The target was a nicotinamidase from Microbacteriaceae, an enzyme that hydrolyses nicotinamide. Its binding site for the nanobody (VHH) studied here spanned several loops and neighbouring helices, with a mix of aromatic, aliphatic and charged side chains.

Target sequence: MAKALLVIDVQVDFCEGGVLACAGGAITAKRITEHLESNKGAYDYVIASRDWHKANNENGGHFAAKDESPDFKTSWPEHCVEDELGSQYHANLDTSLIDIHIKKGQGANGYSIFEGIDDAGTSFPDLVNDLQITQVDVVGIATDYCVLASSMDAKKFGLAVRVITGLTAGVSQDSTENAIDDMVDRGIEVNPVYEAN

Starting nanobody: DVQLVESGGGLVQAGGSLGLSCAASGTTSDIFVMGWYRQAPGKQREMVATSGGFFGPYYADSAKGRFTISRDNAKNTVYLQMNSLKPEDTAVYYCNYLRPLRFGDFVDYWGQGTQVTVSS

In silico complex, binder last:
């Protein structure tokens, strides 16, 4: 019976100055670091995900085709390309506090940490089972996309899920409010601040 | 409801400049994506430029280096500055607001369009 913190996609391209920047991305990265520093021992595992897309590839339709414009519904400009600056963790996130790193979106269209793999090639669902994780707190970027998708998948997988929205950043107010409503409707606990269980 | 009010279209000589603006009302101050599209007679509507609140801008290849999209988020207004205009830029220009909905759905709001005519 283990508890994990899922730190979703706190990457340069999703923070201020990045290709798909979210307002408050950089301060969210800092607050996540502060959360981990102030709450040592709260989690058995700290697991971080990153988008890790292929260059010059549609990534299953996630990137707009070369001769097409992104529609910002299902297709996006190139971002979080493997081994480039935009795919790195934001500098405000202290990566020494992270136990396990998950990469996702390698030539594929997807948003959820459940589609990702660790460096050994172990899928995230297999890691959850192997580590006996039953509870997760979910933080990171973006509230309305990758945090939403990862939280929905975690709930569907049978985990107790809490999203700490004060440790998330969203793309827009309307989509963030919609995402929070969607999560609540699916039985996900959503709190603006961390509360020790 | 969301309303988009466009202005700034008109007739201009090739090589000239024109500025378009579009004000959105009936929405929050933190808009997801706004942009400019255009449609020439007998052609499909195409993206010219788009911008998110904190990311972008993105331009069609035909617009790069000549057009500049900008936003005033406090006024929910998007602008398109068009320089070095060519006759092939002649089209009806539409403002677009892409609004996300629940459960991953979207709705597009469109202005009524403003005619831009570039004479040779």
């Amino acid at each position: 019976m283990a508890k994990a913190l899922l730190v979703i996609d706190v990457q340069v391209d999703f923070c201020e100055g990045g290709v798909l920047a979210c307002a408050g991305g950089a301060i969210t990265a800092k607050r996540i670091t502060e959360h981990l520093e102030s709450n040592k021992g709260a989690y058995d595992y700290v697991i971080a995900s990153r988008d890790w897309h292929k260059a010059n590839n549609e990534n299953g339709g996630h990137f707009a085709a070369k001769d097409e414009s992104p529609d910002f519904k299902t297709s996006w400009p190139e971002h979080c390309v493997e081994d480039e600056l935009g795919s790195q963790y934001h500098a405000n996130l202290d990566t020494s506090l992270i136990d396990i790193h998950i990469k996702k979106g390698q030539g594929a269209n997807g948003y959820s940490i459940f589609e990702g793999i660790d460096d050994a090639g172990t899928s995230f669902p297999d890691l959850v089972n192997d580590l006996q994780i039953t509870q997760v707190d979910v933080v990171g970027i973006a509230t309305d996309y990758c945090v939403l998708a990862s939280s929905m998948d975690a709930k569907k997988f049978g985990l107790a899920v809490r999203v700490i929205t004060g440790l998330t950043a969203g793309v827009s107010q309307d989509s963030t409010e919609n995402a929070i409503d969607d999560m609540v409707d699916r039985g996900i606990e959503v709190n603006p601040v961390y509360e020790a269980n | 409801d969301v309303q988009l009010v466009e202005s700034g279209g008109g007739l201009v000589q090739a090589g000239g400049s024109l500025g378009l603006s579009c004000a959105a009302s009936g929405t929050t101050s933190d808009i997801f994506v706004m942009g400019w599209y255009r449609q020439a007679p007998g052609k499909q509507r195409e993206m010219v430029a788009t911008s998110g609140g904190f990311f972008g801008p993105y331009y069609a290849d035909s617009a790069k280096g000549r057009f500049t999209i900008s936003r005033d988020n406090a006024k929910n207004t998007v602008y398109l500055q068009m320089n070095s205009l060519k006759p092939e830029d002649t089209a009806v220009y539409y403002c677009n607001y892409l609004r996300p909905l629940r459960f991953g759905d979207f709705v597009d709001y469109w202005g009524q369009g403003t005619q831009v005519t570039v004479s040779s």

Numbering ran sequentially along each chain, not by an antibody scheme. All structures and binding effects were predicted by a model, so experiments might show otherwise. Each step was compared with the baseline, the best design up to that point.

Step 1 was Phe103Trp in CDR3. The phenylalanine lay against target Asp182 and Arg186, with its backbone hydrogen-bonded to that aspartate. Computed binding went up, and the variant became the baseline. Tryptophan kept those contacts and also reached target Asp185, so its larger ring probably helped by covering more surface.

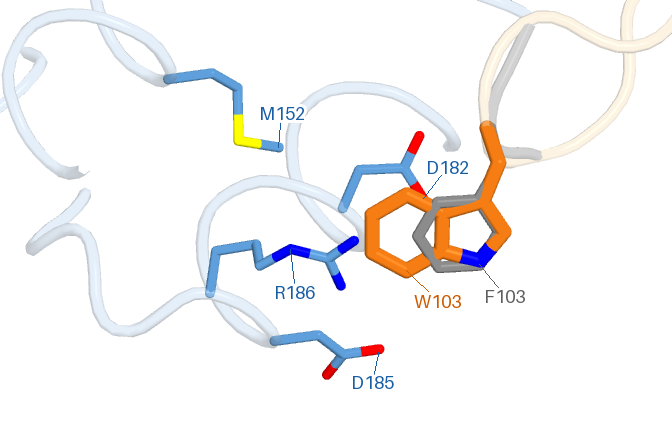
Phe103Trp beside target Met152, Asp182, Asp185 and Arg186, with the old side chain gray, the new one orange and target residues blue. Dashes in these pictures mark polar contacts in a single prediction; the text goes by what most predictions agree on, which may be fewer bonds.

Step 2 made two CDR3 changes, Pro100Leu/Trp103Met. The proline touched target Ser175 and made a backbone hydrogen bond to Asn178, while the tryptophan sat by target Asp182, Asp185 and Arg186. The pair sent computed binding up and was carried forward. Leucine met target Tyr145, Val171 and Ser175, with a backbone bond to Ser172, and methionine settled against target Tyr111 and Tyr145. Binder Leu101 took over the bond to target Asn178, while binder Phe32 and Arg102 lost touch with target Ser172 and Asp181, respectively. Burying the two tyrosines and the valine may explain the gain, though neither change could be credited alone.

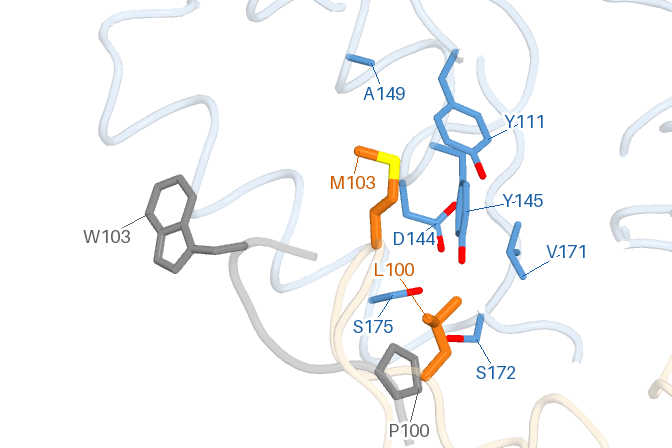
Pro100Leu/Trp103Met among target Tyr111, Tyr145, Val171, Ser172 and Ser175.

Step 3, Phe55Val, replaced a CDR2 ring that rested on target Leu20 and Phe72. Computed binding went down, so phenylalanine stayed. Valine still touched both residues, but binder Phe54 shifted off target Ala23 toward Leu20 and Trp76, and binder Leu100 lost its bond to target Ser172. The short, branched side chain probably filled this hydrophobic space less well.

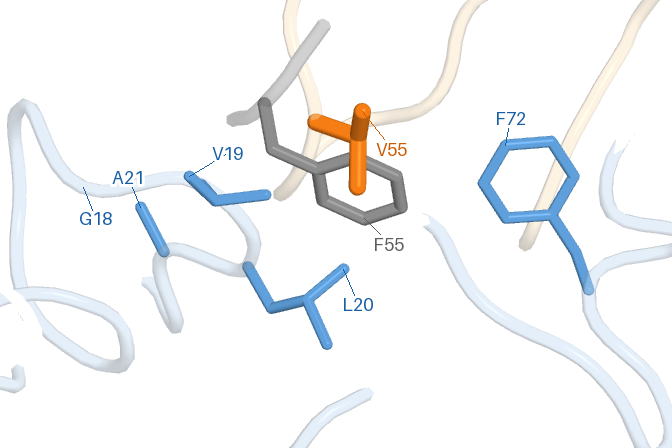
Phe55Val near target Val19, Leu20, Ala21 and Phe72.

Step 4 tried Gly104Arg in CDR3, where glycine only grazed target Tyr145. Computed binding stayed about level, and the change was not kept. Arginine merely brushed target Tyr111, apparently finding no partner for its charge.

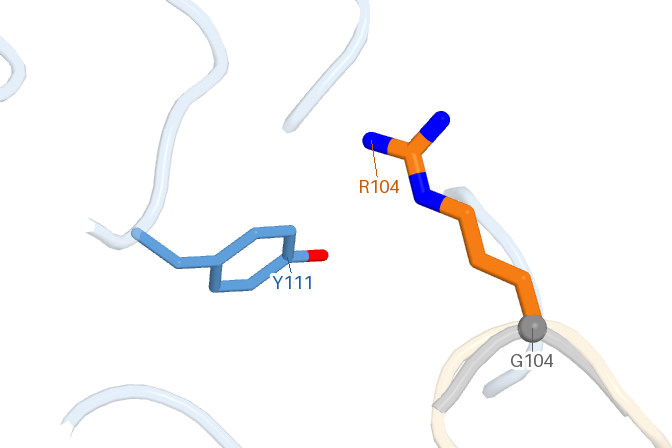
Gly104Arg beside target Tyr111.

Step 5 combined Ser29Asn/Phe55Tyr. The CDR1 serine hydrogen-bonded to target Asp174, and the CDR2 phenylalanine contacted target Leu20 and Phe72. Computed binding went sharply down, and both changes were dropped. Asparagine made no lasting contact, tyrosine touched target Leu20 and Ala21 but left Phe72, and binder Leu100 lost its bond to target Ser172. A hydroxyl may have been unwelcome in that nonpolar spot, but the two effects were not separated.

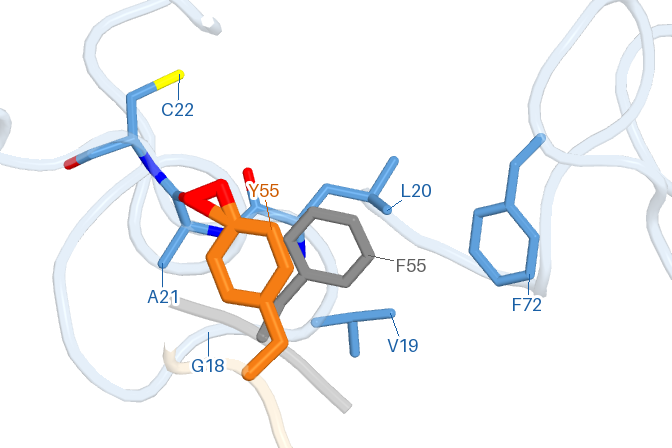
The Phe55Tyr change near target Leu20, Ala21, Cys22 and Phe72.

Step 6 was Tyr58Met in CDR2. The tyrosine leaned on target Phe72 and Pro77 and hydrogen-bonded to the backbone of target Val19. Computed binding went down, leaving the baseline as it was. Methionine touched target Pro70 and Pro77, and binder Asp30 gained a bond to the backbone of target Asp174. These apparently did not make up for losing tyrosine's ring contact and hydrogen bond.

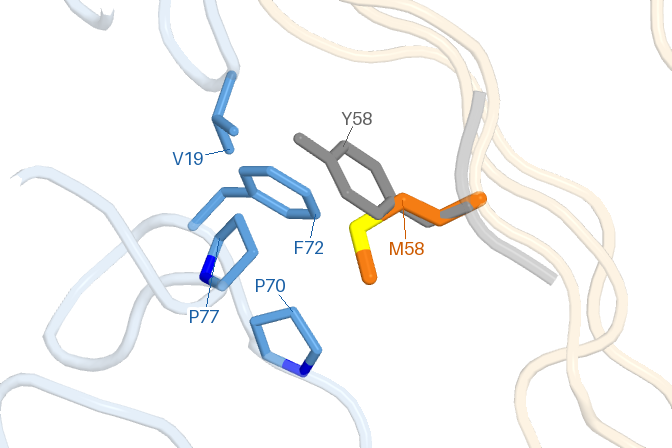
Tyr58Met with target Val19, Pro70, Phe72 and Pro77.

In step 7, Phe54Tyr added a hydroxyl to the CDR2 ring lying over target Ala21 and Ala23. There was little change in computed binding, and phenylalanine was retained. Tyrosine covered the same two alanines, suggesting that the shared ring did the work.

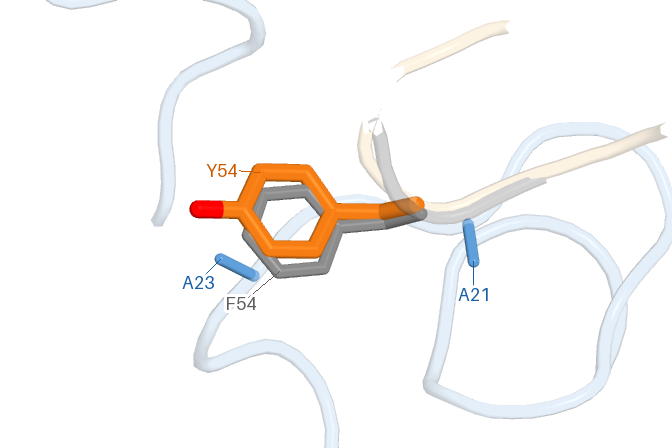
Phe54Tyr over target Ala21 and Ala23.

Step 8 introduced Gly56Asp at a CDR2 glycine in faint contact with target Val19. Computed binding held roughly steady, and the baseline stood. The aspartate's backbone bonded to that valine's backbone, and binder Tyr58 reached target Ser69. These added contacts brought no clear benefit, for reasons the structure did not reveal.

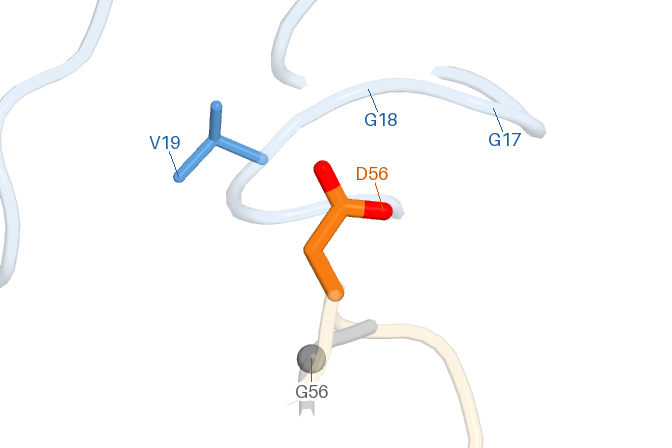
Gly56Asp alongside target Gly17, Gly18 and Val19.

Step 9, Tyr58Leu, returned to the CDR2 tyrosine that engaged target Val19, Phe72 and Pro77. The change took computed binding down and was discarded. Leucine touched target Pro70 and Phe72 but made no bond to Val19, and the bond from binder Leu100 to target Ser172 also disappeared. Taken with the methionine result, this suggested that hydrophobic bulk alone could not replace an aromatic ring bearing a hydroxyl.

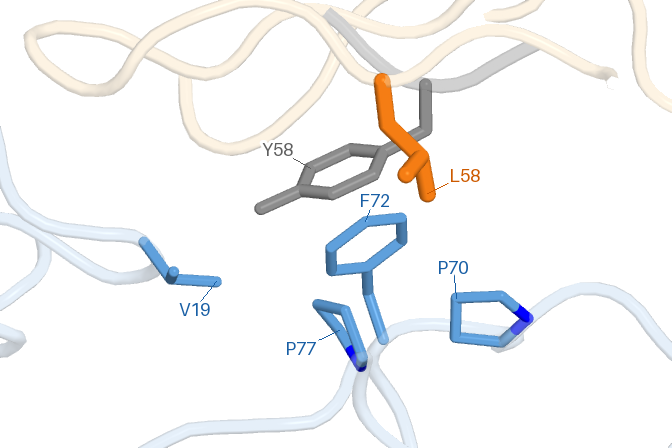
Tyr58Leu with target Val19, Pro70, Phe72 and Pro77.

Step 10 was Ser29Gly, at the CDR1 serine hydrogen-bonded to target Asp174. Computed binding went up, making this the new baseline. Glycine only skimmed the aspartate, so the contacts did not explain the gain. Extra backbone freedom might have eased the loop's fit, and the serine's bond appeared dispensable.

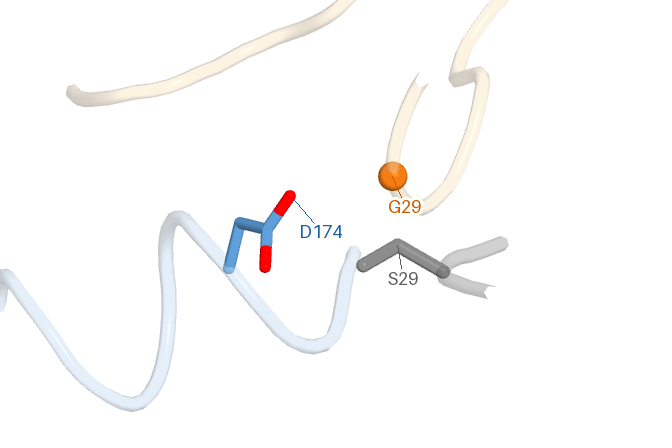
Ser29Gly beside target Asp174.

Step 11 paired Asp30Gly/Phe32Arg in CDR1. The aspartate lightly touched target Gln173 and Asp174, while the phenylalanine nestled against target Trp76 and Val171. Computed binding went down steeply, and neither change was kept. Glycine had no stable contact and arginine just grazed target Ser172, although binder Thr50 now met target Phe72. Putting a charge in place of a ring on a hydrophobic patch was a plausible cause, but the glycine could also have contributed.

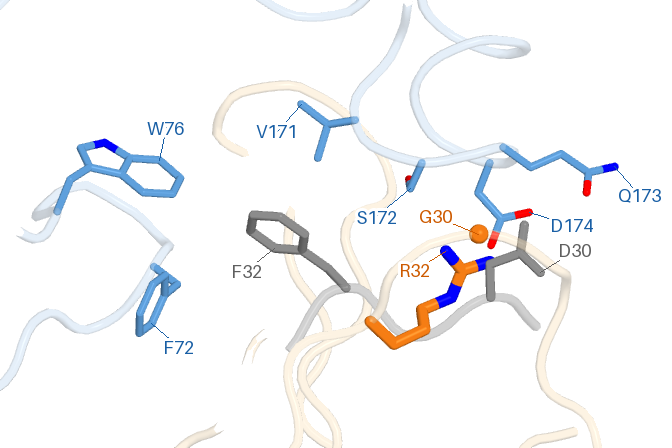
Asp30Gly/Phe32Arg near target Phe72, Trp76, Val171, Ser172, Gln173 and Asp174.

Step 12 made Leu98Asn/Arg99Ala in CDR3. The leucine lay against target Phe72 and Lys73, and the arginine formed a salt bridge with target Asp174. Computed binding went far down, and the baseline was retained. The variant could not be placed reliably on the target, so its contacts were unknown. Removing a hydrophobic contact and a charge pair together probably cost too much, with each one's share unresolved.

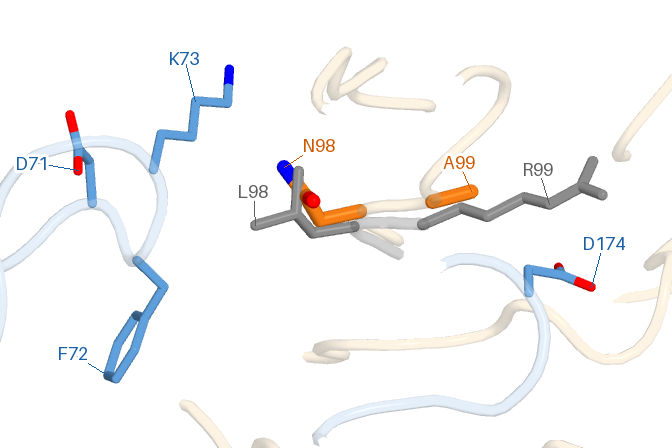
Leu98Asn/Arg99Ala laid onto the earlier design's pose, with target Asp71, Phe72, Lys73 and Asp174.

Step 13, Arg102Gln, changed a CDR3 arginine that touched target Asn178 and formed a salt bridge with Asp182. With glutamine, computed binding went down, so arginine stayed. The new residue made only glancing contact with target Ser175, Asn178 and Asp182. Being shorter and neutral, it could not keep the salt bridge, which likely explained the loss.

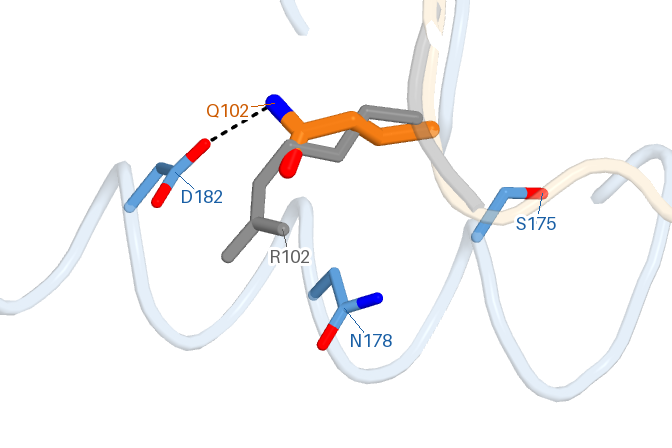
Arg102Gln beside target Ser175, Asn178 and Asp182.

Step 14 tested Leu98Glu, at the CDR3 leucine resting on target Phe72 and Lys73. Computed binding went down by a wide margin, and the change was dropped. Glutamate still touched the lysine but lost the phenylalanine. Consistent with step 12, the position seemed to need a nonpolar side chain despite the positive charge nearby.

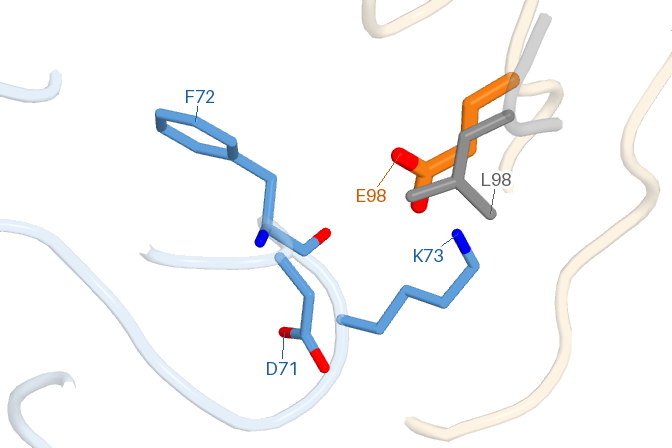
Leu98Glu with target Asp71, Phe72 and Lys73.

Step 15 swapped two acids for amides, Asp30Asn/Asp108Gln. Binder Asp30 in CDR1 brushed target Gln173 and Asp174, and binder Asp108 in CDR3 formed a salt bridge with target Lys73. Computed binding went a long way down, and the pair was set aside. Asparagine settled on target Ser172, glutamine found no steady partner, and framework Met47 of the binder left target Ser69. The broken salt bridge was a likely contributor, though position 30 was never changed alone and could not be ruled out.

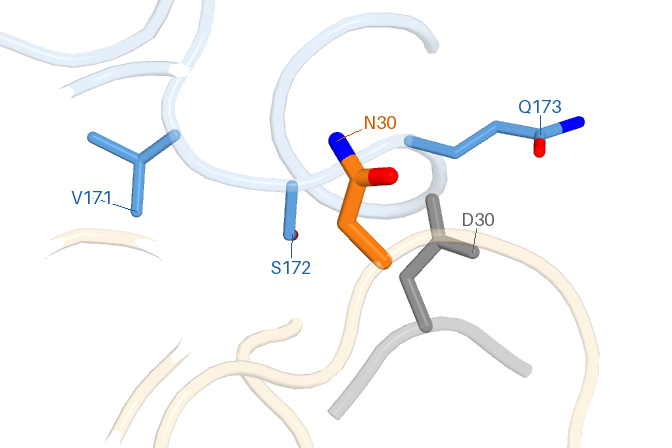
The Asp30Asn change, with the old binder laid onto the new pose, near target Val171, Ser172 and Gln173.

The best design was the baseline from step 10, carrying Ser29Gly/Pro100Leu/Phe103Met relative to the start. Its computed binding was far above that of the starting nanobody, and its interface was predicted with confidence.

Final nanobody: DVQLVESGGGLVQAGGSLGLSCAASGTTGDIFVMGWYRQAPGKQREMVATSGGFFGPYYADSAKGRFTISRDNAKNTVYLQMNSLKPEDTAVYYCNYLRLLRMGDFVDYWGQGTQVTVSS

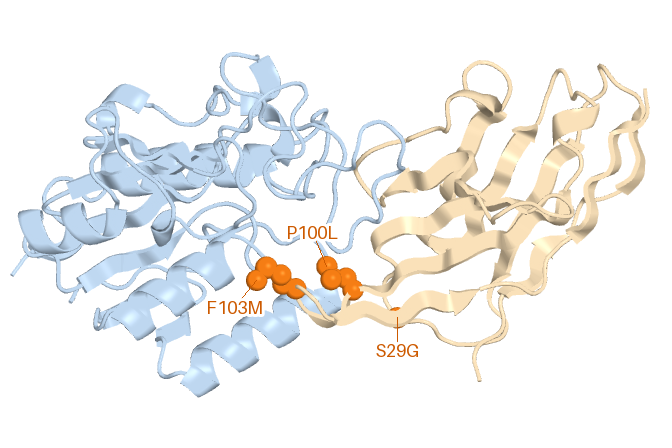
The whole final complex, with the target pale blue, the binder pale orange and side chains that differ from the start shown as orange spheres.

Overall, the predictions favored a binder that covered the target's hydrophobic patches and paired with its nearby charges. Around target Phe72, they preferred nonpolar Leu98 and aromatic Phe55 in the binder, which also brought Val33 to this patch. Binder position 54 accepted either phenylalanine or tyrosine, and tyrosine was preferred at 58, although it was not among the final design's main contacts. Binder Phe32 covered target Trp76 and Val171, while hydrophobic side chains at 100 and 103 together reached target Tyr111, Tyr145 and Val171. The favored charges were binder Arg99, Arg102 and Asp108, opposite target Asp174, Asp182 and Lys73, respectively, though only Arg102 was tested alone. Glycine suited binder position 29, while the charges tried at 56 and 104 added little. The predictions argued against shrinking the ring at 55, placing aliphatic side chains at 58, putting polar or charged groups on the hydrophobic contacts at 32, 55 and 98, and removing salt bridges, with some of that evidence coming only from paired changes.